# Shaping a minibinder against D-aminoacyl-tRNA deacylase

The target is D-aminoacyl-tRNA deacylase from Streptococcus agalactiae serotype Ia: MKIIIQRVNQASVSIEDDVVGSIEKGLVLLVGIAPEDTTEDIAYAVRKITSMRIFSDDEGRMNLSIQDIKGSVLSISQFTLFADTKKGNRPAFTGAADPVKANQFYDIFNQELANHVSVETGQFGADMQVSLINDGPVTIVLDTKNK

The starting binder is a 77-residue miniprotein: GVEADFDKEKREITISPKSEDVKALPLSEVGSAIEDVLAKNLGISYEELYRSKDFRKNLTIILRDKDGEELRVKVKN

Modelled complex:
């Protein structure tokens, strides 16, 4: 799995101008599922996202997890994280999993994550407009194949 | 190496390892097992189930490890 993690003060996702997910303080996740992923990749990603100390404590130090602050996640499916840009100016997405199987694992990932934190989602495969205020900024690339 | 079982009354699909050597459930085998159960038992695809607004079509997927520990996942919000 590849996940772009953005720390936010506020975020939302819209489909055809209707807001379908909204959070305040927390994380936006852009989630890509790879063909070789397993339930072990899901478990690793959930552990890292829920436990990672990237929120500031009262002394301004990044000592708090999303659980410590009772923050929320906005999870967005993003197959374009597997873009191959090496050939020409038209990206190829051959590193992404089959859309149906990717949706199944993405749904499993979101529900396992929801056992630990509040999770809002977009819609898999929809054209989405994501609005966010990156807090920091703080942006982290999580790759479950590169631990 | 996965096995699939369908409980029609509970609307549950259980995915489990075929042997104790199966440490983690692969996406391709889990995905194929789910589609197979849905097609054979319900005549639908996962996409049709996911996009359905009919709550009576809600379904639970259970991922079981070799030790019998379960992760329960509801298909449909």
């Amino acid at each position: 799995m590849k996940i772009i993690i953005q720390r936010v003060n506020q975020a939302s996702v819209s489909i055809e101008d209707d807001v379908v997910g909204s959070i305040e303080k927390g994380l936006v996740l852009l989630v890509g599922i790879a063909p070789e992923d397993t339930t072990e990749d899901i478990a690793y990603a959930v552990r890292k996202i829920t436990s990672m100390r990237i929120f500031s404590d009262d002394e301004g130090r990044m000592n708090l997890s999303i659980q410590d602050i009772k923050g929320s996640v906005l999870s967005i499916s993003q197959f374009t994280l597997f873009a191959d840009t090496k050939k020409g100016n038209r990206p190829a997405f051959t590193g992404a999993a089959d859309p149906v199987k990717a949706n199944q694992f993405y749904d499993i990932f979101n529900q396992e994550l929801a056992n630990h934190v509040s999770v809002e989602t977009g819609q898999f495969g929809a054209d989405m407009q994501v609005s966010l205020i990156n807090d920091g900024p703080v942006t982290i690339v999580l790759d479950t194949k590169n631990k | 190496g996965v096995e699939a079982d369908f409980d029609k009354e509970k609307r549950e699909i259980t995915i489990s390892p075929k042997s104790e050597d199966v440490k983690a459930l692969p996406l391709s085998e889990v995905g194929s097992a789910i589609e197979d159960v849905l097609a054979k038992n319900l005549g639908i695809s996962y996409e049709e189930l996911y996009r359905s607004k009919d709550f009576r079509k809600n379904l639970t997927i259970i991922l079981r490890d070799k030790d019998g520990e379960e992760l329960r996942v509801k298909v449909k919000n």

The site combines the target's loop and helix around Asp37 to Ala43 with its helix from Val100 to Glu112. Binder Leu25 and Leu27 make backbone hydrogen bonds to target Thr39 and Asp37, while the binder's other helical and strand contacts lie along the Val100 helix.

All structures and binding outcomes here are computational estimates, and none has been measured. Every mutation is in the binder, and each mutant is compared with the parent sequence, meaning the best design up to that point.

## The strand edge and the first helix

Would changing lysine 74 to threonine, where the backbone hydrogen-bonds to target Gln111, be expected to mature affinity? No, predicted affinity stays flat, and the parent sequence stands. Thr74 keeps the bond, which needs no particular side chain. Elsewhere, the binder gains some packing and loses its hydrogen bond to target Gln104.

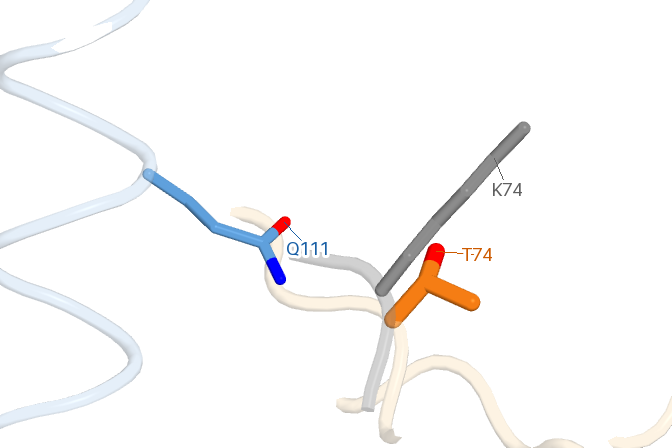
Lysine 74 to threonine beside target Gln111, with the old side chain gray, the new one orange and target residues blue. Dashes in these pictures mark polar contacts in a single prediction; a bond that most other predictions lack is treated as absent in the text.

Serine 28 grazes target Lys101. Is a mutant with asparagine there predicted to bind worse than the parent sequence? No, they are comparable, and serine stays. Asn28 only brushes target Pro35 and Lys101, probably too lightly to matter.

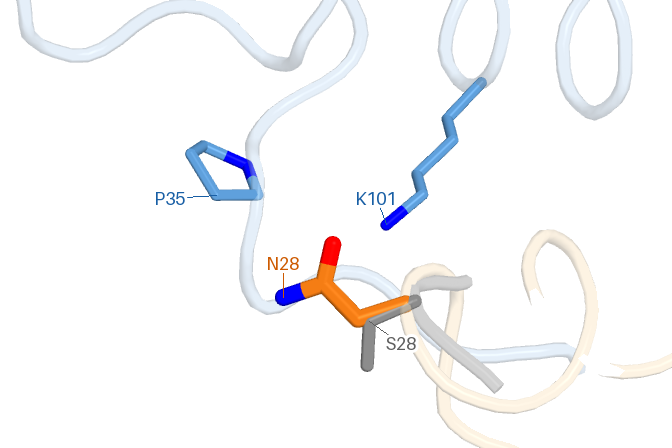
Serine 28 to asparagine near target Pro35 and Lys101.

Leucine 27 bonds to target Asp37 through its backbone and packs against Asp37, Lys101 and Phe105. Is leucine 27 to valine expected to keep, gain or lose binding? It is likely to keep it, and is not adopted. The mutant has no reliable modelled placement, however, so this is weak evidence that a shorter side chain will do.

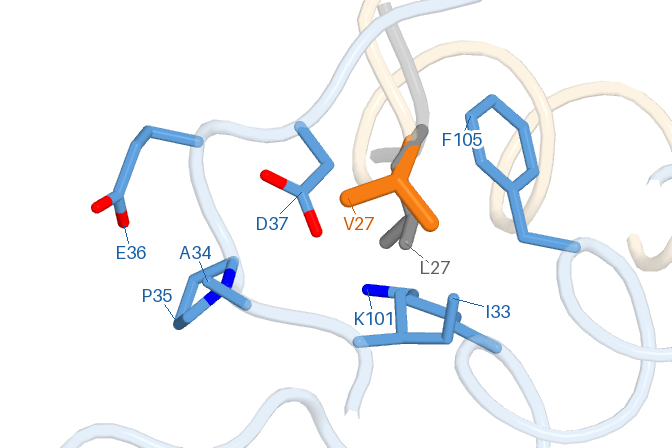
Leucine 27 to valine among target Pro35, Asp37, Lys101 and Phe105.

## The leading loop and its neighbours

The next mutant changes alanine 24 to leucine, tyrosine 50 to arginine, leucine 63 to glycine and lysine 74 to phenylalanine. Ala24 rests on target Glu40, Tyr50 skims target Asn103, Asp107 and Phe124, Leu63 packs on target Ile108, and Lys74 bonds to target Gln111. Does the set mature affinity? No, it erodes predicted affinity and is dropped. No trustworthy complex emerges. Glycine could leave a hydrophobic gap and loosen its strand, but no single mutation can be blamed.

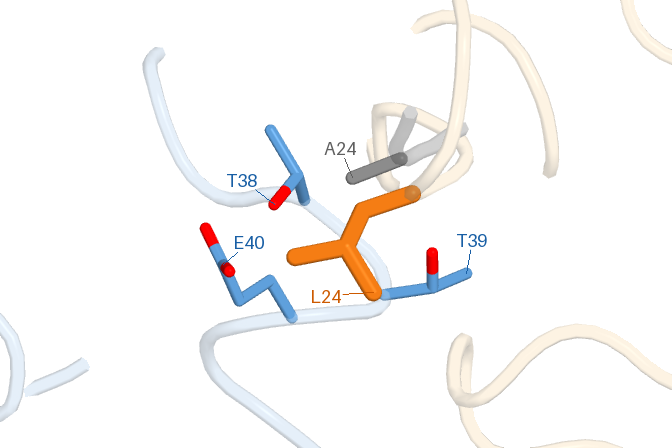
Alanine 24 to leucine, laid onto the parent's pose beside target Thr38, Thr39 and Glu40.

Now take alanine 24 to leucine with serine 28 to lysine, isoleucine 34 to glycine and valine 75 to alanine. Beyond Ala24's contact with target Glu40, these residues only graze target Lys101, Gln104, Asp107 and Gln111. Is this mutant worse at binding? Yes, it is predicted to be worse and is set aside, with its position on the target uncertain. Leu24 is common to both sets, but glycine in a helix is also a plausible culprit.

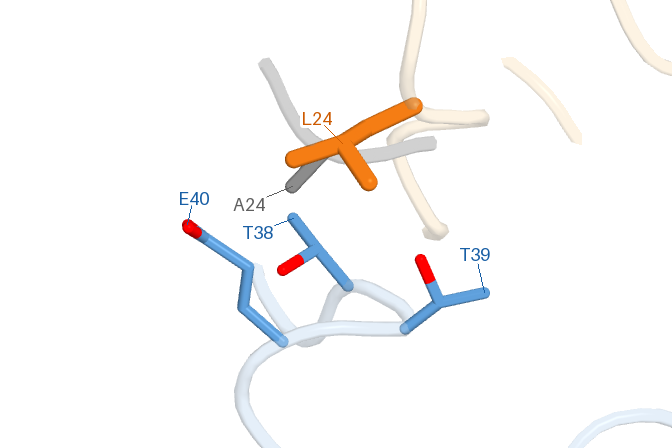
Alanine 24 to leucine near target Thr38, Thr39 and Glu40.

Proline 26 lightly touches target Asp37, Thr38 and Phe105. Should proline 26 to aspartate keep, gain or lose binding? The prediction is a loss, so proline stays. With no dependable model of the complex, the reason is a guess: proline may stiffen the loop between the bonding backbones of binder Leu25 and Leu27, and aspartate may repel target Asp37.

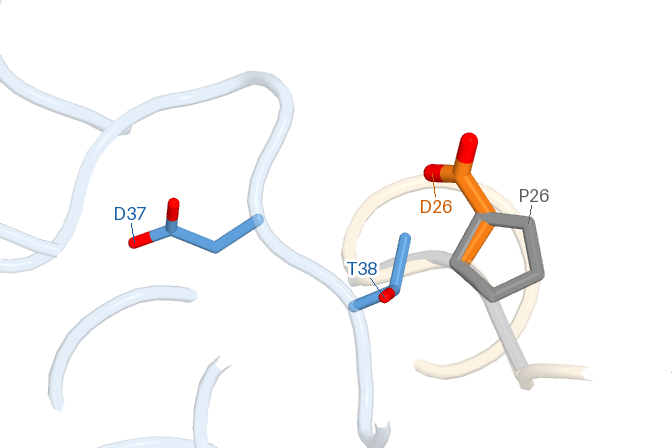
Proline 26 to aspartate beside target Asp37 and Thr38.

Tyrosine 46 lies against target Gln104 and hydrogen-bonds to target Asp107. Would tyrosine 46 to phenylalanine count as affinity-maturing? No, computed affinity falls, and tyrosine is retained. The mutant cannot be placed with confidence, but it lacks only the hydroxyl, which suggests that the bond to the target's aspartate matters.

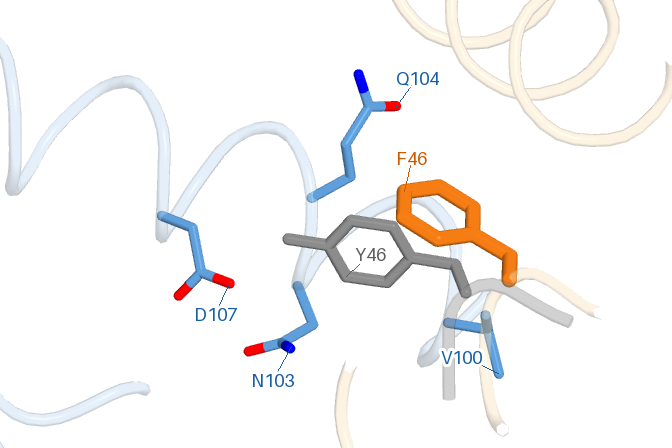
Tyrosine 46 to phenylalanine facing target Gln104 and Asp107.

## The face of the fourth strand

Leucine 71 packs against target Glu112. Does leucine 71 to methionine bind worse than the parent sequence? No, it is predicted to bind better and becomes the new parent sequence. Met71 reaches target Thr39, Ile42, Ala43 and Ile108 as well as Glu112. Its flexible, unbranched chain seems to fit between the target's two helices, and the gain comes even though binder Glu35 loses its bond to target Gln104.

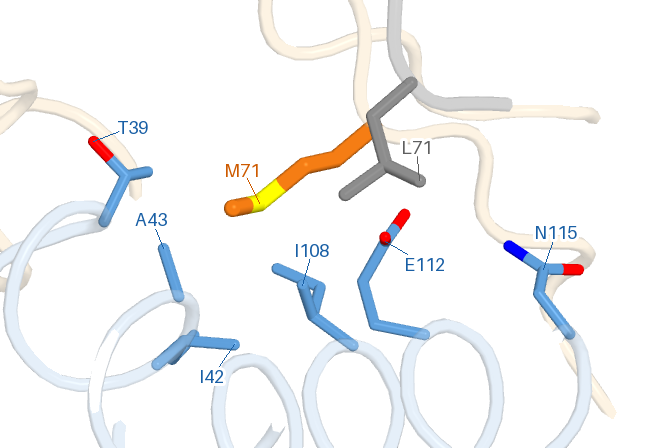
Leucine 71 to methionine among target Thr39, Ile42, Ala43, Ile108 and Glu112.

Valine 73 sits against target Asp107, Ile108 and Gln111. Is valine 73 to alanine expected to keep, gain or lose binding? It is likely to gain a great deal, and the mutation is carried forward. Ala73 touches the same residues, while binder Tyr50 picks up target Val100 and the backbone bond from binder Lys74 to target Gln111 disappears. A smaller side chain may let the strand settle more comfortably against the helix.

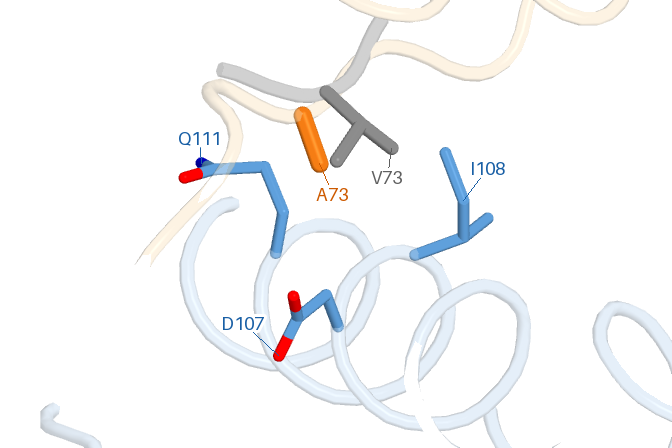
Valine 73 to alanine against target Asp107, Ile108 and Gln111.

With Ala73 on that same patch, would alanine 73 to isoleucine mature affinity? No, predicted affinity drops sharply, and alanine stays. Ile73 still meets target Ile108 and Gln111, and the backbone bond from binder Lys74 returns, but the binder's helices lose packing on target Ala97 and Val100. Both valine and isoleucine trail alanine, so branched bulk here probably props the partners apart.

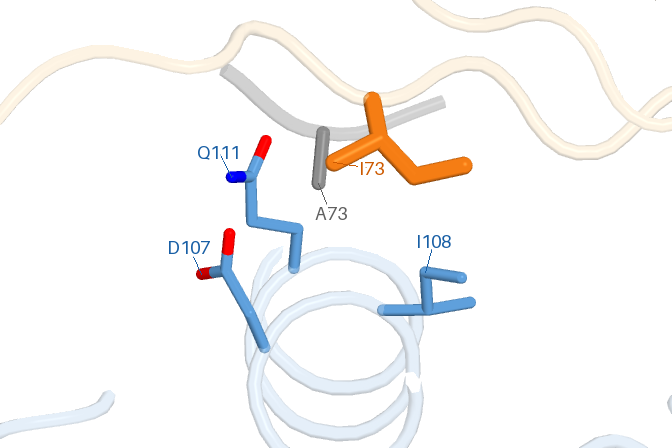
Alanine 73 to isoleucine against target Asp107, Ile108 and Gln111.

## Across the helices and strands

Consider alanine 24 to lysine, leucine 27 to asparagine, leucine 63 to isoleucine and methionine 71 to phenylalanine. Ala24 skims the target around Thr39, Leu27 packs on target Ala97 and Phe105, Leu63 covers target Thr39, Phe105 and Ile108, and Met71 lies between the target's helices. Is the mutant a worse binder? Yes, far worse by prediction, and it is discarded. It has no convincing docked arrangement. Disturbing several hydrophobic contacts together may explain this, though their shares cannot be separated.

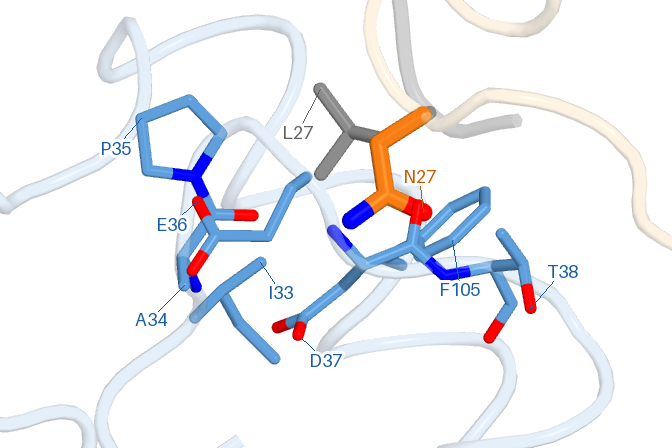
Leucine 27 to asparagine, laid onto the parent's pose near target Pro35, Asp37 and Phe105.

Glutamate 47 has no steady contact with the target. Does glutamate 47 to lysine keep, gain or lose binding? It is expected to keep it, leaving the parent sequence unchanged. Lys47 finds no partner either, which is probably why reversing the charge matters little.

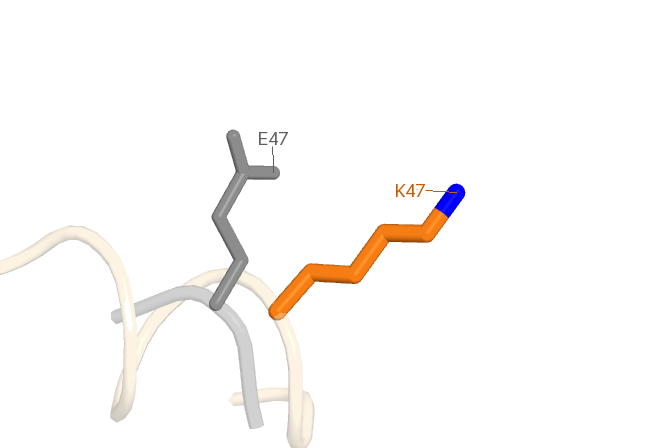
Glutamate 47 to lysine, with no target residue close enough to draw.

Leu27 bonds to the backbone of target Asp37 and packs on target Ala97 and Phe105. Is leucine 27 to methionine an affinity-maturing change? No, modelled affinity declines, and leucine remains. Met27 keeps those contacts and adds target Pro35 and Lys101, so the contacts do not explain the loss. Touching more of the target need not mean fitting it better.

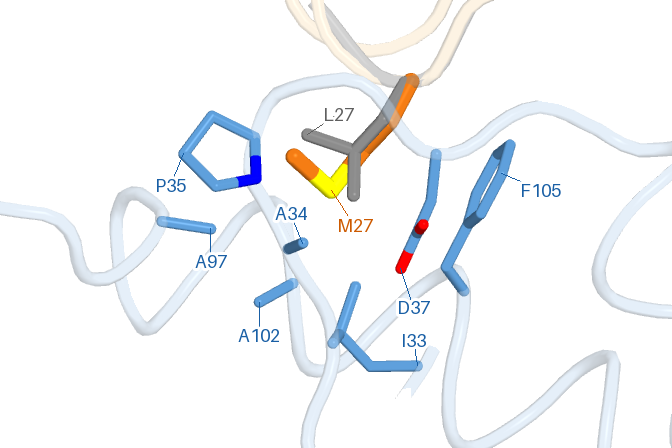
Leucine 27 to methionine among target Pro35, Asp37, Ala97 and Phe105.

Arginine 72 makes only glancing contact with target Ile108, Gln111 and Glu112. Is arginine 72 to glutamine worse at binding? Yes, the prediction is worse, so arginine is kept. Gln72 grazes the same residues, while binder Ala73 slips off target Gln111. Perhaps the positive charge helps near the acidic target Glu112, although no salt bridge is seen.

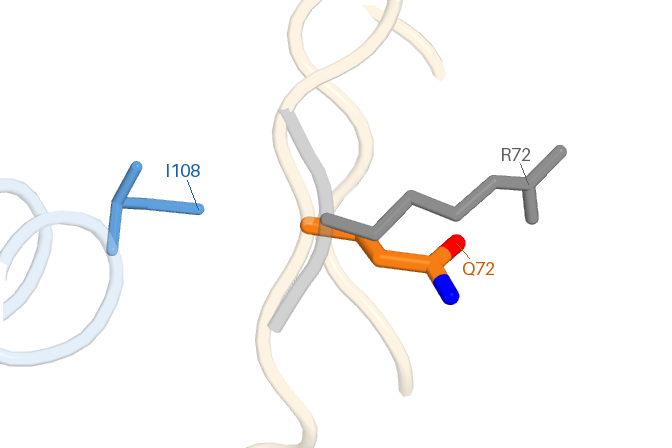
Arginine 72 to glutamine near target Ile108.

## The rim of the site

Another mutant combines serine 28 to asparagine, serine 32 to aspartate, tyrosine 50 to lysine and lysine 74 to proline. The serines brush target Pro35 and Lys101 respectively, Tyr50 packs on target Val100 and Asn103, and Lys74 now has no steady contact. Should it keep, gain or lose binding? It is likely to gain, and all four mutations enter the parent sequence.

Asp32 forms a salt bridge with target Lys101, Lys50 forms one with target Asp107, and Pro74 packs on target Gln111, while Asn28 stays peripheral. Binder Glu35 and Tyr46 also regain hydrogen bonds to target Gln104 and Asp107. Matching the helix's charges is a plausible cause, but no mutation can take the credit alone.

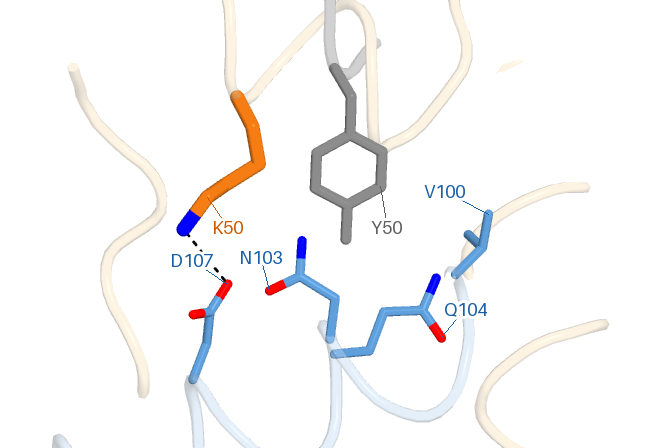
Tyrosine 50 to lysine beside target Val100, Asn103, Gln104 and Asp107.

What about serine 16 to threonine, lysine 18 to alanine, isoleucine 44 to valine and glutamate 47 to serine? Only Glu47 steadily touches the target, now at Val100. Does this set mature affinity? No, computed affinity holds level, and the set is not taken up. Ser47 merely grazes target Val100, and the others remain out of contact. Binder Asn28 gains a hydrogen bond to the backbone of target Pro35 as binder Glu35 loses its own to target Gln104, perhaps an even trade.

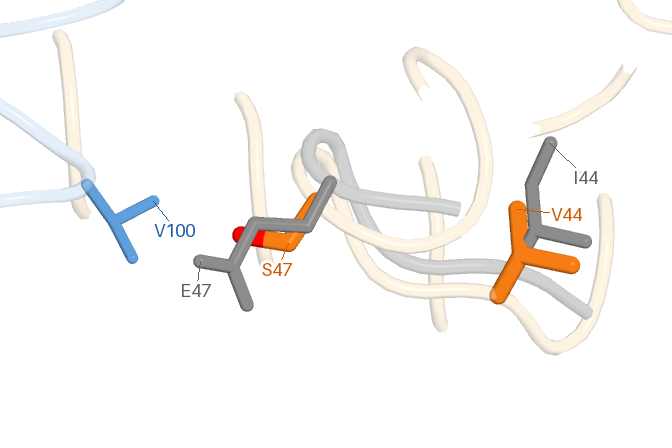
Glutamate 47 to serine and isoleucine 44 to valine, with target Val100.

Serine 45 sits in a loop with no lasting target contact. Is serine 45 to threonine worse at binding? No, the two are comparable in the prediction, and serine stays. The added methyl group appears to have nothing on the target to meet.

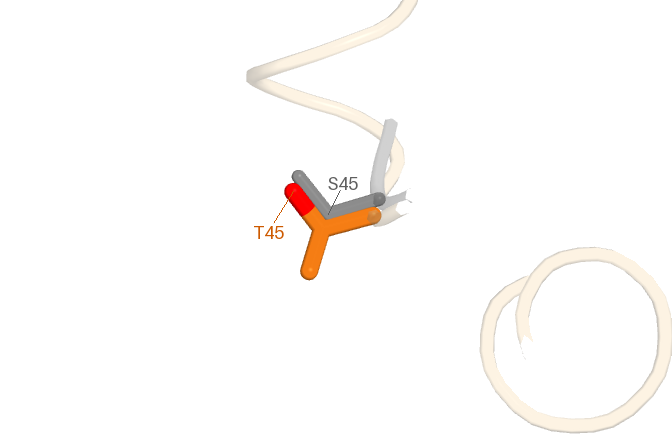
Serine 45 to threonine, with no target residue near enough to show.

Next come leucine 27 to tyrosine, glutamate 47 to glutamine, lysine 50 to leucine and methionine 71 to serine. Leu27 packs on target Ala97, Lys101 and Phe105, Glu47 on target Val100, and Met71 between the target's helices, while Lys50 pairs with target Asp107. Will binding be kept, gained or lost? A large loss is predicted, and the parent sequence stands. The mutant's placement is unresolved. Crowding at binder position 27, a missing salt bridge and a cavity at 71 could each contribute.

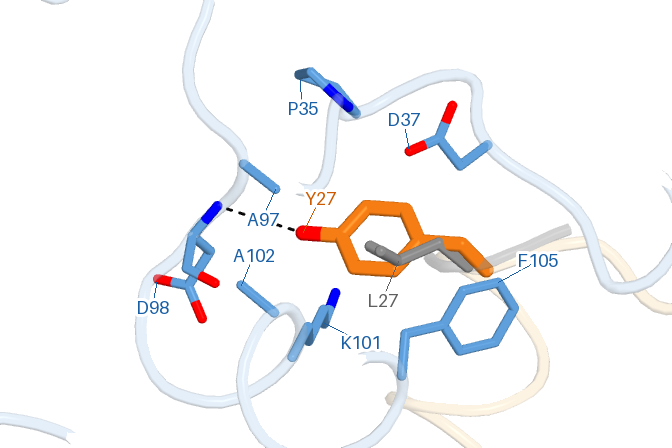
Leucine 27 to tyrosine among target Pro35, Ala97, Lys101 and Phe105.

Glutamate 70 just reaches target Glu112. Would glutamate 70 to phenylalanine mature affinity? No, it erodes predicted affinity and is left out. Phe70 packs on target Thr39, but binder Leu63 loses that residue and binder Met71 loses target Ile108. The ring seems to displace more useful packing than it supplies.

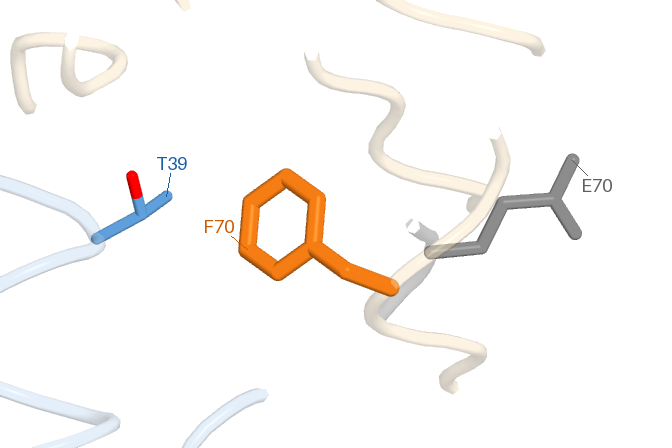
Glutamate 70 to phenylalanine beside target Thr39.

## What the target wants

The best design carries Asn28, Asp32, Lys50, Met71, Ala73 and Pro74. It is predicted to bind far better than the start, with a confidently modelled interface.

Its sequence is: GVEADFDKEKREITISPKSEDVKALPLNEVGDAIEDVLAKNLGISYEELKRSKDFRKNLTIILRDKDGEEMRAPVKN

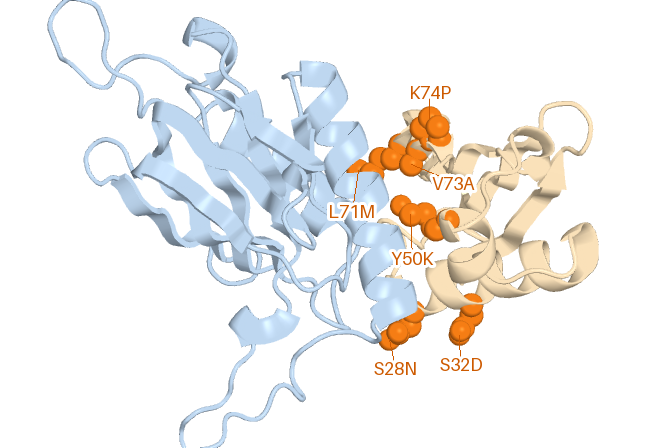
The final complex, with the target pale blue, the binder pale orange and side chains that differ from the start as orange spheres.

The predictions favor a hydrophobic centre with carefully sized side chains. Binder position 71 suits methionine, reaching between target Ile42 and Ile108, and position 73 suits a small alanine against target Ile108. Binder Leu63 covers target Thr39 and Ile108, while Leu27 and Val30 cover target Phase105's ring, with Leu25 and Leu27 also pairing their backbones with target Thr39 and Asp37.

Around that centre, the predictions favor keeping binder Pro26, Arg72 and the hydroxyl of Tyr46. They also support, as part of a group, an acid at binder position 32 facing target Lys101 and a base at 50 facing target Asp107. Binder positions 28, 45 and 47 tolerate the single changes tried. The models argue against branched bulk at binder position 73, methionine at 27, phenylalanine at 70, and replacing several central hydrophobic residues at once.